# Designing a minibinder against an Ensifer cold-shock domain protein

The target is a protein from the bacterium Ensifer that contains a cold-shock domain (CSD), a small β-barrel fold.

Target sequence, possibly one domain of the protein: MITGTIMRFDFNRGYGFVQPEDGSRAVYVDARALYRSGIKSIFPGQTFRFEIWKDEKGRIAARNLRL

Starting design, a helical minibinder of 94 residues: SREEQALSEILQAAEFAKEDPKVAAGVKQDLYEFLGIGPEEFKKTLEELAKDGSMSKKEVRAMAEAVLKLLKDDKDPRAKEIRKAVEEFLKENQ

Folding the sequences together gives this model.
């Protein structure tokens, strides 16, 4: 798992990005991933531990997020 | 740049829009807000992403095509401007 900070997220928009603490590229996260991780509310600047998921098409997203 | 970072994030989300209508709506709203820099600057930012960004030219092209699918048949003048800029980018950056 890696640690990052949510930069932009709004449940009304359904997506946002988590900036890894090591400075690497921000990772897409959506409300579905948050709900599956048991996260029902968030605030700007909140820190998460998460896993990077990559599909066959090369898309990258955050999964298994934990506070 | 800030513009490159912002556009790259919107484009990445566009590839997930087909799977989630809420994401699709959010991406469209974000594209309209980004268009505030103007269509020439929008296209220029796409070109910069394709050259030296953290993303490959192939990735940027796939994301650009996802935007066209999202905005297909949308009659909003902002959607038309975005489609025009993206279509020009795709023609010029085969």
């Amino acid at each position: 798992m890696i640690t990052g900070t949510i930069m932009r997220f709004d449940f009304n928009r359904g997506y946002g990005f988590v900036q890894p603490e090591d400075g690497s590229r921000a990772v897409y996260v959506d409300a579905r991933a948050l709900y599956r991780s048991g996260i029902k509310s968030i605030f700007p600047g909140q820190t998460f531990r998460f896993e990077i998921w990559k599909d066959e098409k090369g898309r990258i997203a955050a999964r298994n997020l934990r506070l | 740049s800030r513009e490159e970072q912002a556009l790259s994030e919107i484009l990445q989300a566009a590839e997930f829009a087909k799977e989630d209508p809420k994401v699709a709506a959010g991406v469209k709203q974000d594209l309209y807000e980004f268009l505030g820099i103007g269509p020439e600057e929008f296209k220029k930012t796409l070109e910069e992403l394709a050259k030296d960004g953290s993303m490959s030219k192939k990735e940027v092209r796939a994301m650009a095509e996802a935007v066209l699918k999202l905005l297909k048949d949308d009659k909003d003048p902002r959607a038309k401007e975005i489609r025009k800029a993206v279509e020009e980018f795709l023609k010029e950056n085969q």

The site spans the target's strands and neighbouring loops. It presents aromatic side chains, including Tyr15, Phe17, Tyr28 and Trp53, among arginines at positions 8, 13, 25, 32 and 59. The binder meets it mainly with helices 1 and 2.

All structures and binding changes here are computed by a structure prediction model, not measured. Each step alters binder residues in the working design, initially the starting sequence, and is compared with that design.

## Step 1

What does Glu15Gln + Met55Asp, in helix 1 and a loop, do?

Result: The variant is predicted to bind more tightly and becomes the working design. Gln15 keeps the glutamate's contact and backbone hydrogen bond with target Arg59. Met55 only grazes target Arg25, whereas Asp55 forms a salt bridge with it. Since the changes come together, neither can be given the credit.

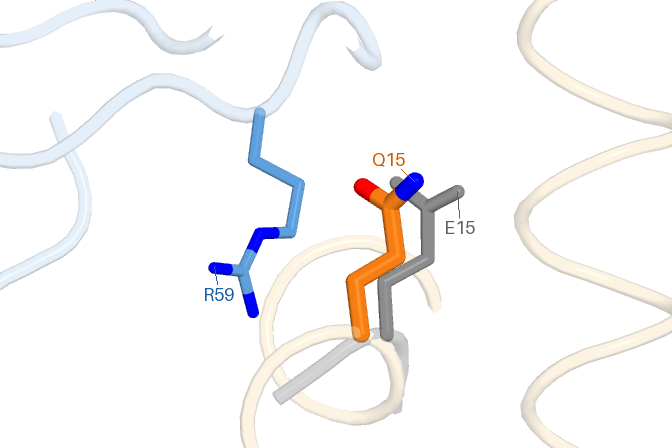
Glu15Gln beside target Arg59, with the old side chain gray, the new one orange and target residues blue. Only one of the repeated predictions is pictured each time, with dashes for its possible hydrogen bonds; only those that persist from model to model count as bonds in the text.

## Step 2

How does Asp55Arg, a charge reversal in that loop, fare?

Result: Predicted affinity is about the same, and Asp55 stays. The salt bridge to target Arg25 gives way to contact between two positively charged side chains. Tolerance of this swap suggests that the bridge contributes little.

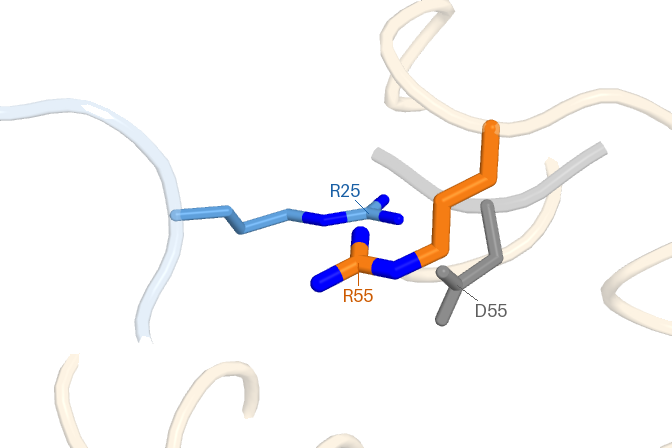
Asp55Arg beside target Arg25.

## Step 3

What follows from Phe16Glu + Val23Ala, in helices 1 and 2?

Result: The predicted loss is large, and the pair is dropped. In the working design, Phe16 rests against target Tyr28, Trp53, Arg59 and Ala61, and Val23 against target Tyr15. The variant cannot be placed reliably. Both changes remove nonpolar surface, a plausible cause, but their shares are unknown.

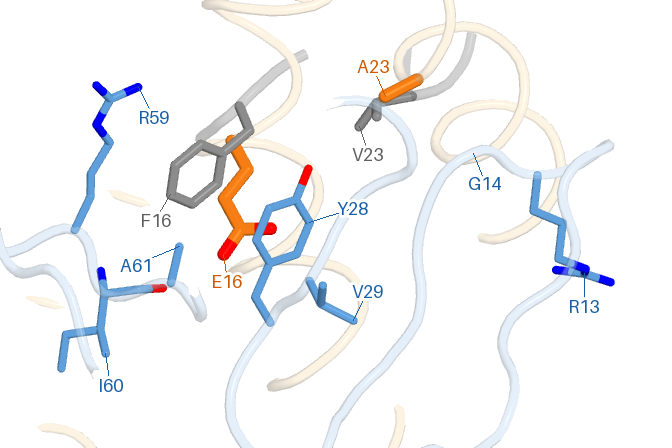
Phe16Glu + Val23Ala laid onto the earlier pose, near target Tyr28, Arg59 and Ala61.

## Step 4

What is the effect of Ala13Leu + Phe16His + Lys22Arg, across the same helices?

Result: This set is expected to reduce affinity and is not kept. Leu13 adds target Phe17 to the alanine's partners, Tyr15 and Tyr28. His16 hydrogen-bonds to the backbone of target Ile60 but loses Trp53 and Ala61. Arg22 merely brushes target Asn12, without the lysine's hydrogen bond to the Phe11 backbone.

The binder also shifts, gaining backbone hydrogen bonds through its Gln12 while its Val27 leaves target Tyr15. The new polar contacts apparently cannot replace the original fit.

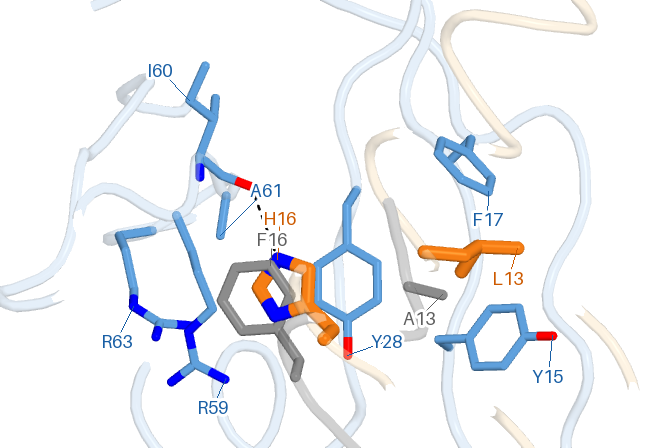
Phe16His and Ala13Leu near target Tyr15, Phe17, Tyr28 and Ile60.

## Step 5

How does the design respond to Glu9Gln + Phe16Ile + Lys22Gly, again in helices 1 and 2?

Result: It is predicted to bind much more weakly, so the set is discarded. Gln9 still touches target Phe17 but lacks the glutamate's salt bridge to Arg8. Ile16 reaches only target Tyr28, and Gly22 just skims target Arg13. Isoleucine may be too short to fill the ring's place, and glycine may loosen helix 2, though neither effect is isolated.

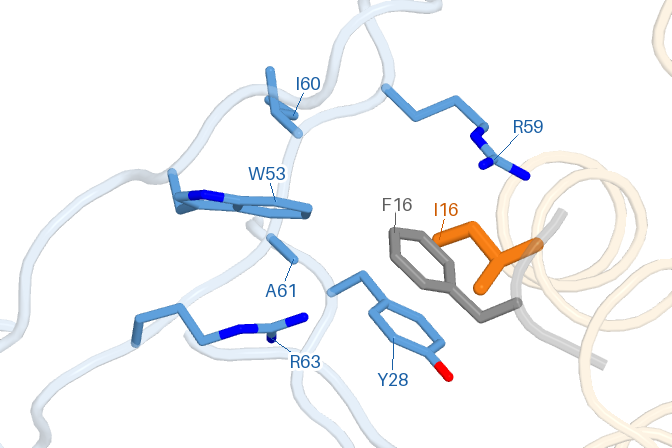
Phe16Ile near target Tyr28, Trp53, Arg59 and Ala61.

## Step 6

What about Glu9Arg + Phe16Arg in helix 1, together with Asp30Phe in helix 2?

Result: The trio is predicted to be very harmful and is rejected. No dependable complex emerges. Binder Asp30 normally forms a salt bridge with target Arg13 and a hydrogen bond with Tyr15, and phenylalanine can do neither. The variant also trades two other interface residues for arginines, which the target's own arginines probably repel.

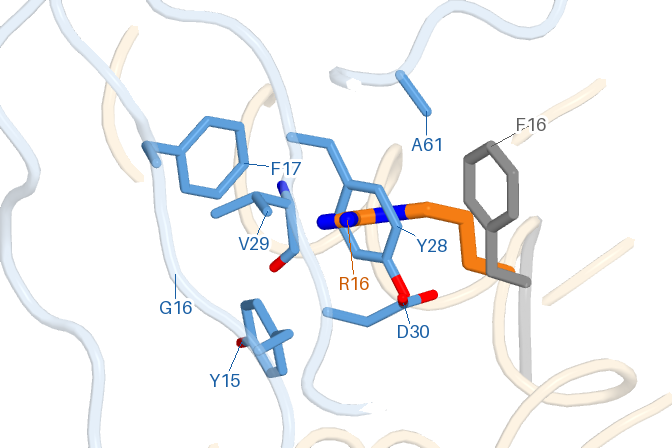
Phe16Arg laid onto the earlier pose, near target Tyr15, Phe17 and Tyr28.

## Step 7

What happens with Glu9Gln + Asp55Leu, in helix 1 and the loop?

Result: The pair is predicted to be harmless but brings no gain, so it is not adopted. Gln9 hydrogen-bonds to target Arg8 and stays against Phe17, while Leu55 leans on target Arg25. Binder Lys22 loses its hydrogen bond to the target backbone. Neither replaced salt bridge appears essential.

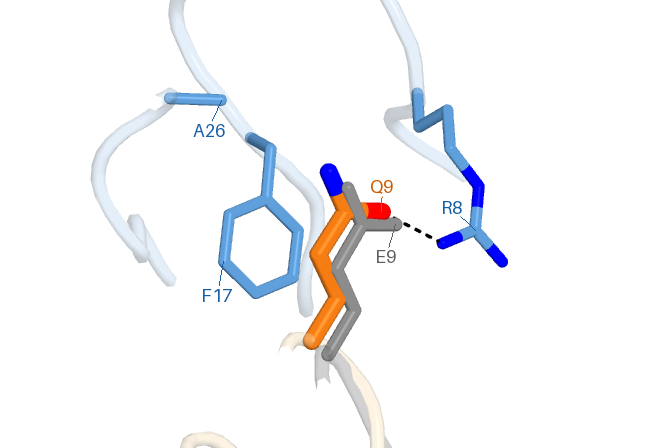
Glu9Gln near target Arg8, Phe17 and Ala26.

## Step 8

What does the loop change Asp55Asn do?

Result: No real change in affinity is expected, and Asp55 remains. The neutral amide hydrogen-bonds to target Arg25 in place of the salt bridge. With acidic, basic, nonpolar and amide side chains faring alike, this position seems permissive.

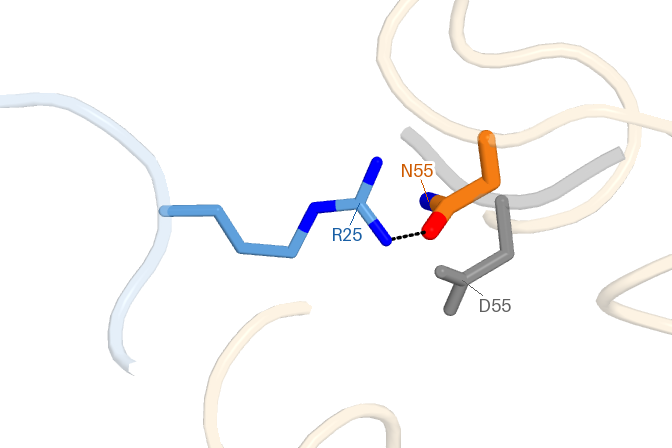
Asp55Asn beside target Arg25.

## Step 9

How does Glu9Leu + Glu33Lys, in helices 1 and 2, turn out?

Result: Affinity is expected to fall sharply, and the pair is dropped. The binder's placement becomes uncertain. Leucine cannot hydrogen-bond to target Arg8 as Glu9 can. Glu33 has no stable partner in the working design, but pairs with target Arg13 in the starting model, so a lysine there may be repelled. Either change could be responsible.

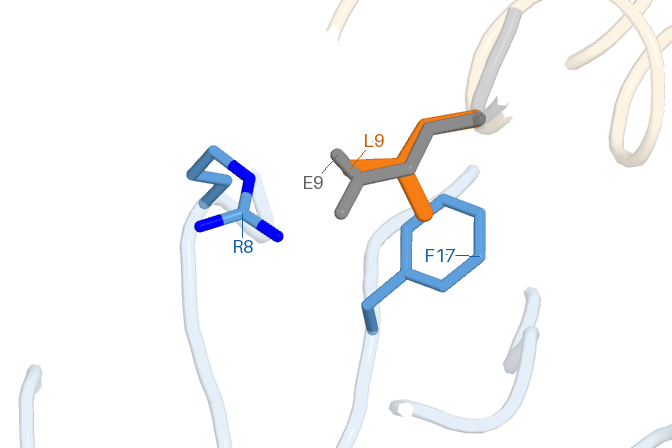
Glu9Leu laid onto the earlier pose, near target Arg8 and Phe17.

## Step 10

What comes of Val27Phe + Glu33Trp, both in helix 2?

Result: The outcome is a predicted loss, and neither is kept. Val27 sits against target Tyr15, but the larger Phe27 hardly reaches it. Trp33, like the glutamate, finds no lasting partner. Binder Asp20 gains a salt bridge to target Arg32, yet the poorer fit at Tyr15 may outweigh it.

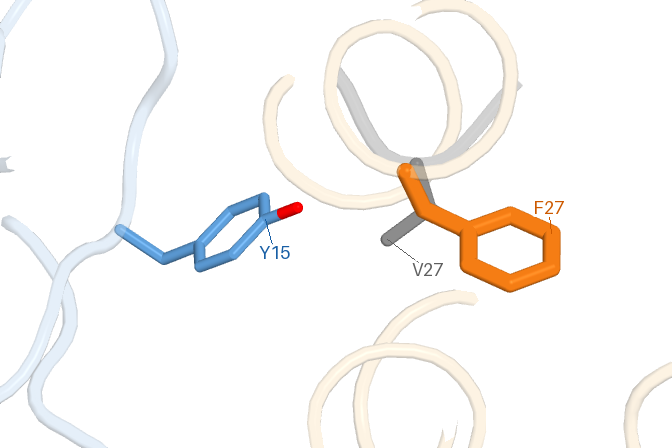
Val27Phe beside target Tyr15.

## Step 11

What is the effect of Phe16Glu + Asp20Tyr, in helix 1 and the following loop?

Result: This variant is predicted to bind more weakly and is set aside. Glu16 touches target Tyr28 and forms a salt bridge with Arg59, but loses Trp53 and Ala61 and lies near the target's negative Asp55. Tyr20 rests on target Asp30 and Arg32, where the aspartate only brushed Arg32. Binder Glu19 exchanges target Arg32 for Lys57. The added contacts seem not to compensate for the missing phenyl ring.

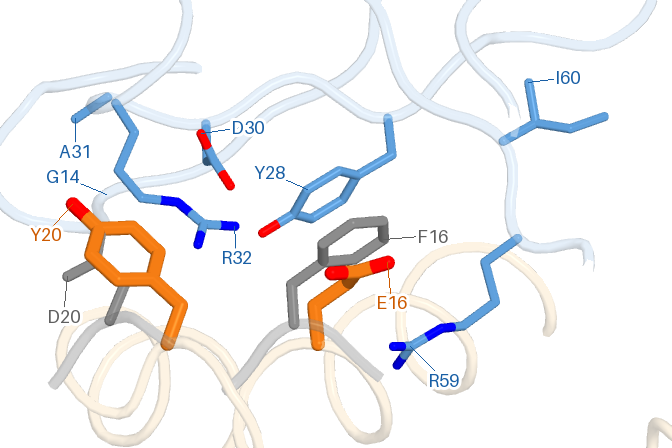
Phe16Glu + Asp20Tyr near target Tyr28, Asp30, Arg32 and Arg59.

## Step 12

How does Glu9Ser, in helix 1, fare?

Result: It is expected to reduce affinity, so Glu9 stays. Serine still touches target Phe17 but makes no link to Arg8. Binder Lys22 also loses its backbone hydrogen bond, although that carried no apparent cost in step 7. Since glutamine was tolerated there, the likelier problem is length: serine may cover too little of the Phe17 ring.

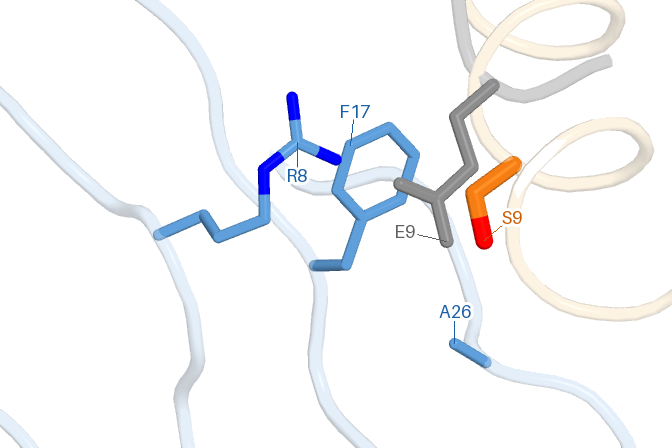
Glu9Ser near target Arg8, Phe17 and Ala26.

## Step 13

What follows from Ala13Met + Glu19Gln, in helix 1 and the loop after it?

Result: A large loss is predicted, and the pair is rejected. The model finds no convincing arrangement for the complex. Ala13 lies close against target Tyr15 and Tyr28, where methionine may not fit. Glutamine cannot keep Glu19's salt bridges to target Arg32 and Arg59. Crowding, lost attraction or both could be at work.

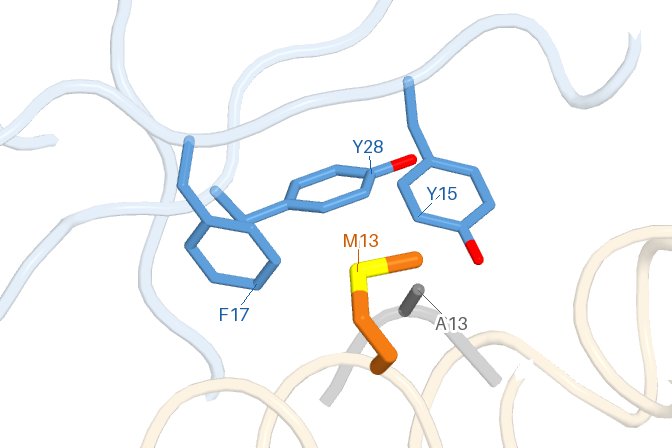
Ala13Met near target Tyr15, Phe17 and Tyr28.

## Step 14

What does Glu19Lys do in that loop?

Result: This change is predicted to be harmful and is not kept. The salt bridges to target Arg32 and Arg59 disappear, leaving only a glancing contact with Arg32. A positive charge probably suits the space near these arginines poorly.

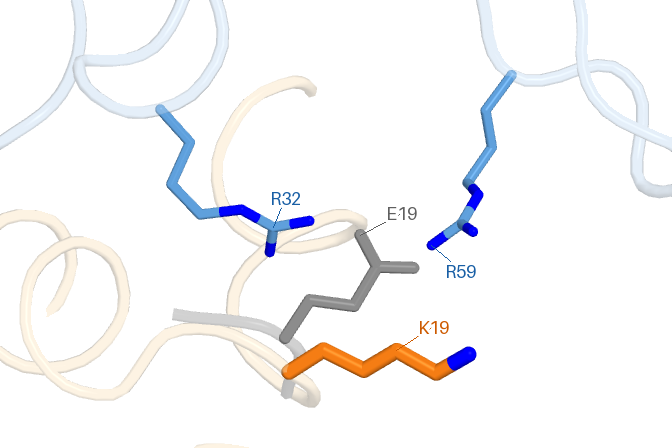
Glu19Lys near target Arg32 and Arg59.

## Step 15

How does the design respond to Lys22Ile, in helix 2?

Result: The change is expected to enhance affinity and enters the working design. Lysine's hydrogen bond to the target's Phe11 backbone goes, and isoleucine only lightly touches the loop from Phe11 to Gly14. Binder Val23 also leaves target Tyr15. These sparser contacts do not explain the gain, though a compact, uncharged side chain may sit more comfortably near target Arg13.

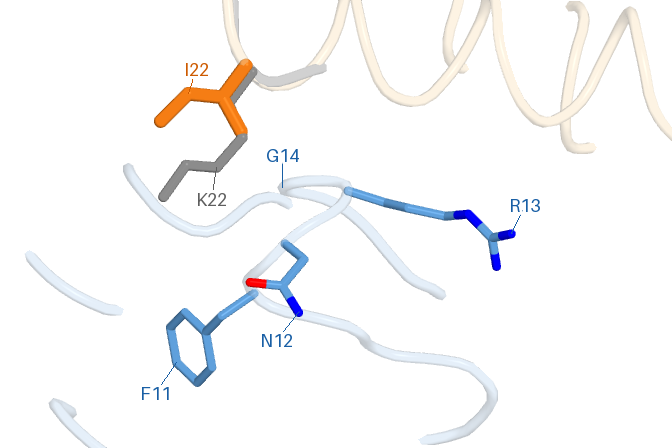
Lys22Ile near target Phe11, Asn12, Arg13 and Gly14.

## Step 16

What does Glu9Gln do alone in helix 1?

Result: It is predicted to be neutral and is not adopted here. Gln9 keeps the contact with target Phe17 but has no bond to Arg8, and binder Val23 returns to target Tyr15. This supports the inference that reach matters more than negative charge at position 9.

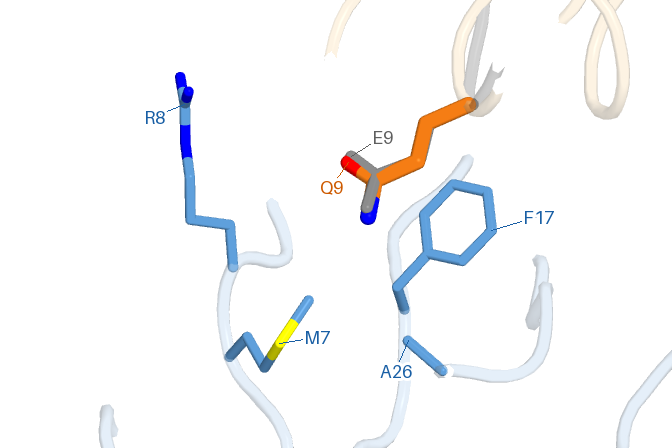
Glu9Gln near target Met7, Arg8, Phe17 and Ala26.

## Step 17

What happens with Glu9Gln + Ala25Lys + Ala50Leu, in helices 1, 2 and 3?

Result: The combination gives a predicted gain and becomes the working design. Gln9 again touches target Phe17 without the bridge to Arg8. Binder positions 25 and 50 have no consistent contact with the target before or after. Because Glu9Gln alone was neutral, the benefit probably involves one or both of the others, perhaps through the binder's own fold. The contacts do not account for it.

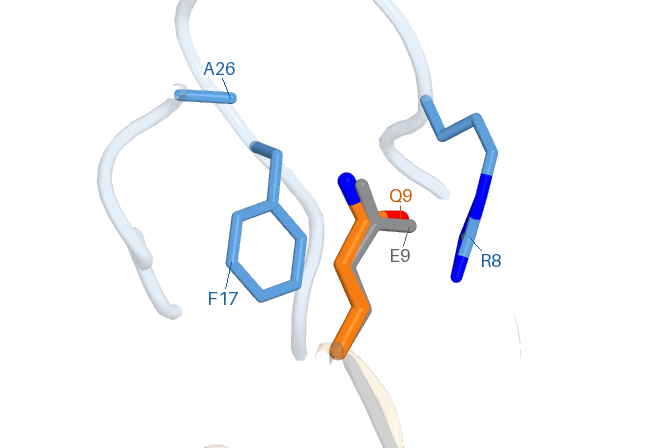
Glu9Gln near target Arg8, Phe17 and Ala26.

## Step 18

What is the effect of Ser8Leu, in helix 1?

Result: Predicted binding is essentially unchanged, and Ser8 stays. Both side chains only skim target Arg25, so the extra bulk seems to find little to cover. Binder Glu33 loses a salt bridge to target Arg13 at no evident cost.

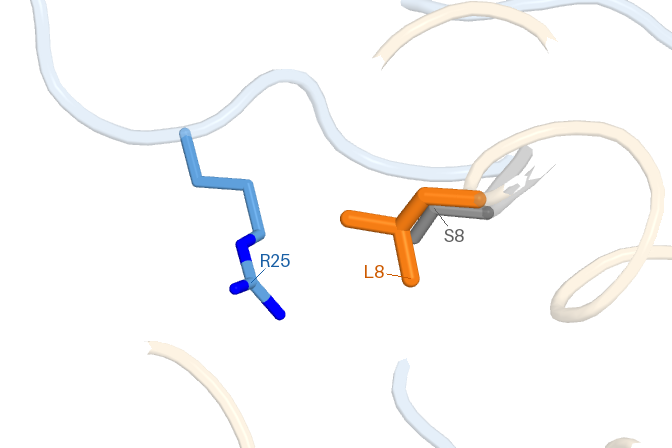
Ser8Leu beside target Arg25.

## The final design

The best design is the one from step 17, carrying Glu9Gln + Glu15Gln + Lys22Ile + Ala25Lys + Ala50Leu + Met55Asp. It is predicted to bind much more tightly than the starting design, and its interface is modelled with confidence.

Final sequence: SREEQALSQILQAAQFAKEDPIVAKGVKQDLYEFLGIGPEEFKKTLEELLKDGSDSKKEVRAMAEAVLKLLKDDKDPRAKEIRKAVEEFLKENQ

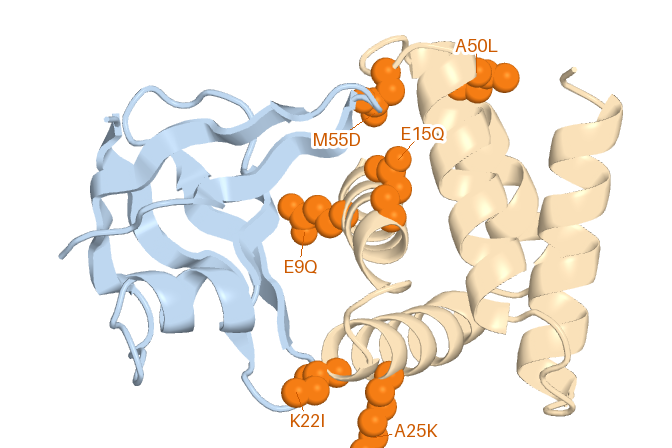
The final complex, with the target pale blue, the binder pale orange and side chains that differ from the start as orange spheres.

## What this target wants from a binder

The predictions favor a close fit over the target's aromatic patch. Binder Phe16 covers Tyr28, Trp53, Arg59 and Ala61, while the small Ala13 and compact Val27 lie against target Tyr15. Every variant replacing one of these three is predicted to bind more weakly, although each includes other changes.

Around that core, the predictions favor a long polar side chain, glutamine or glutamate, at binder position 9 over target Phe17, which binder Gln12 also touches. Binder Gln15 meets target Arg59, and binder Asp30 holds target Arg13 and Tyr15, though neither is tested alone. Isoleucine is preferred to lysine at binder position 22. Positions 8 and 55 appear tolerant, so a modelled salt bridge need not signal a gain.

The predictions argue against serine at binder position 9 and lysine at 19. Less certainly, they argue against bulk at 13 and 27, losing the phenyl ring at 16, and adding positive charge that faces the target's arginines.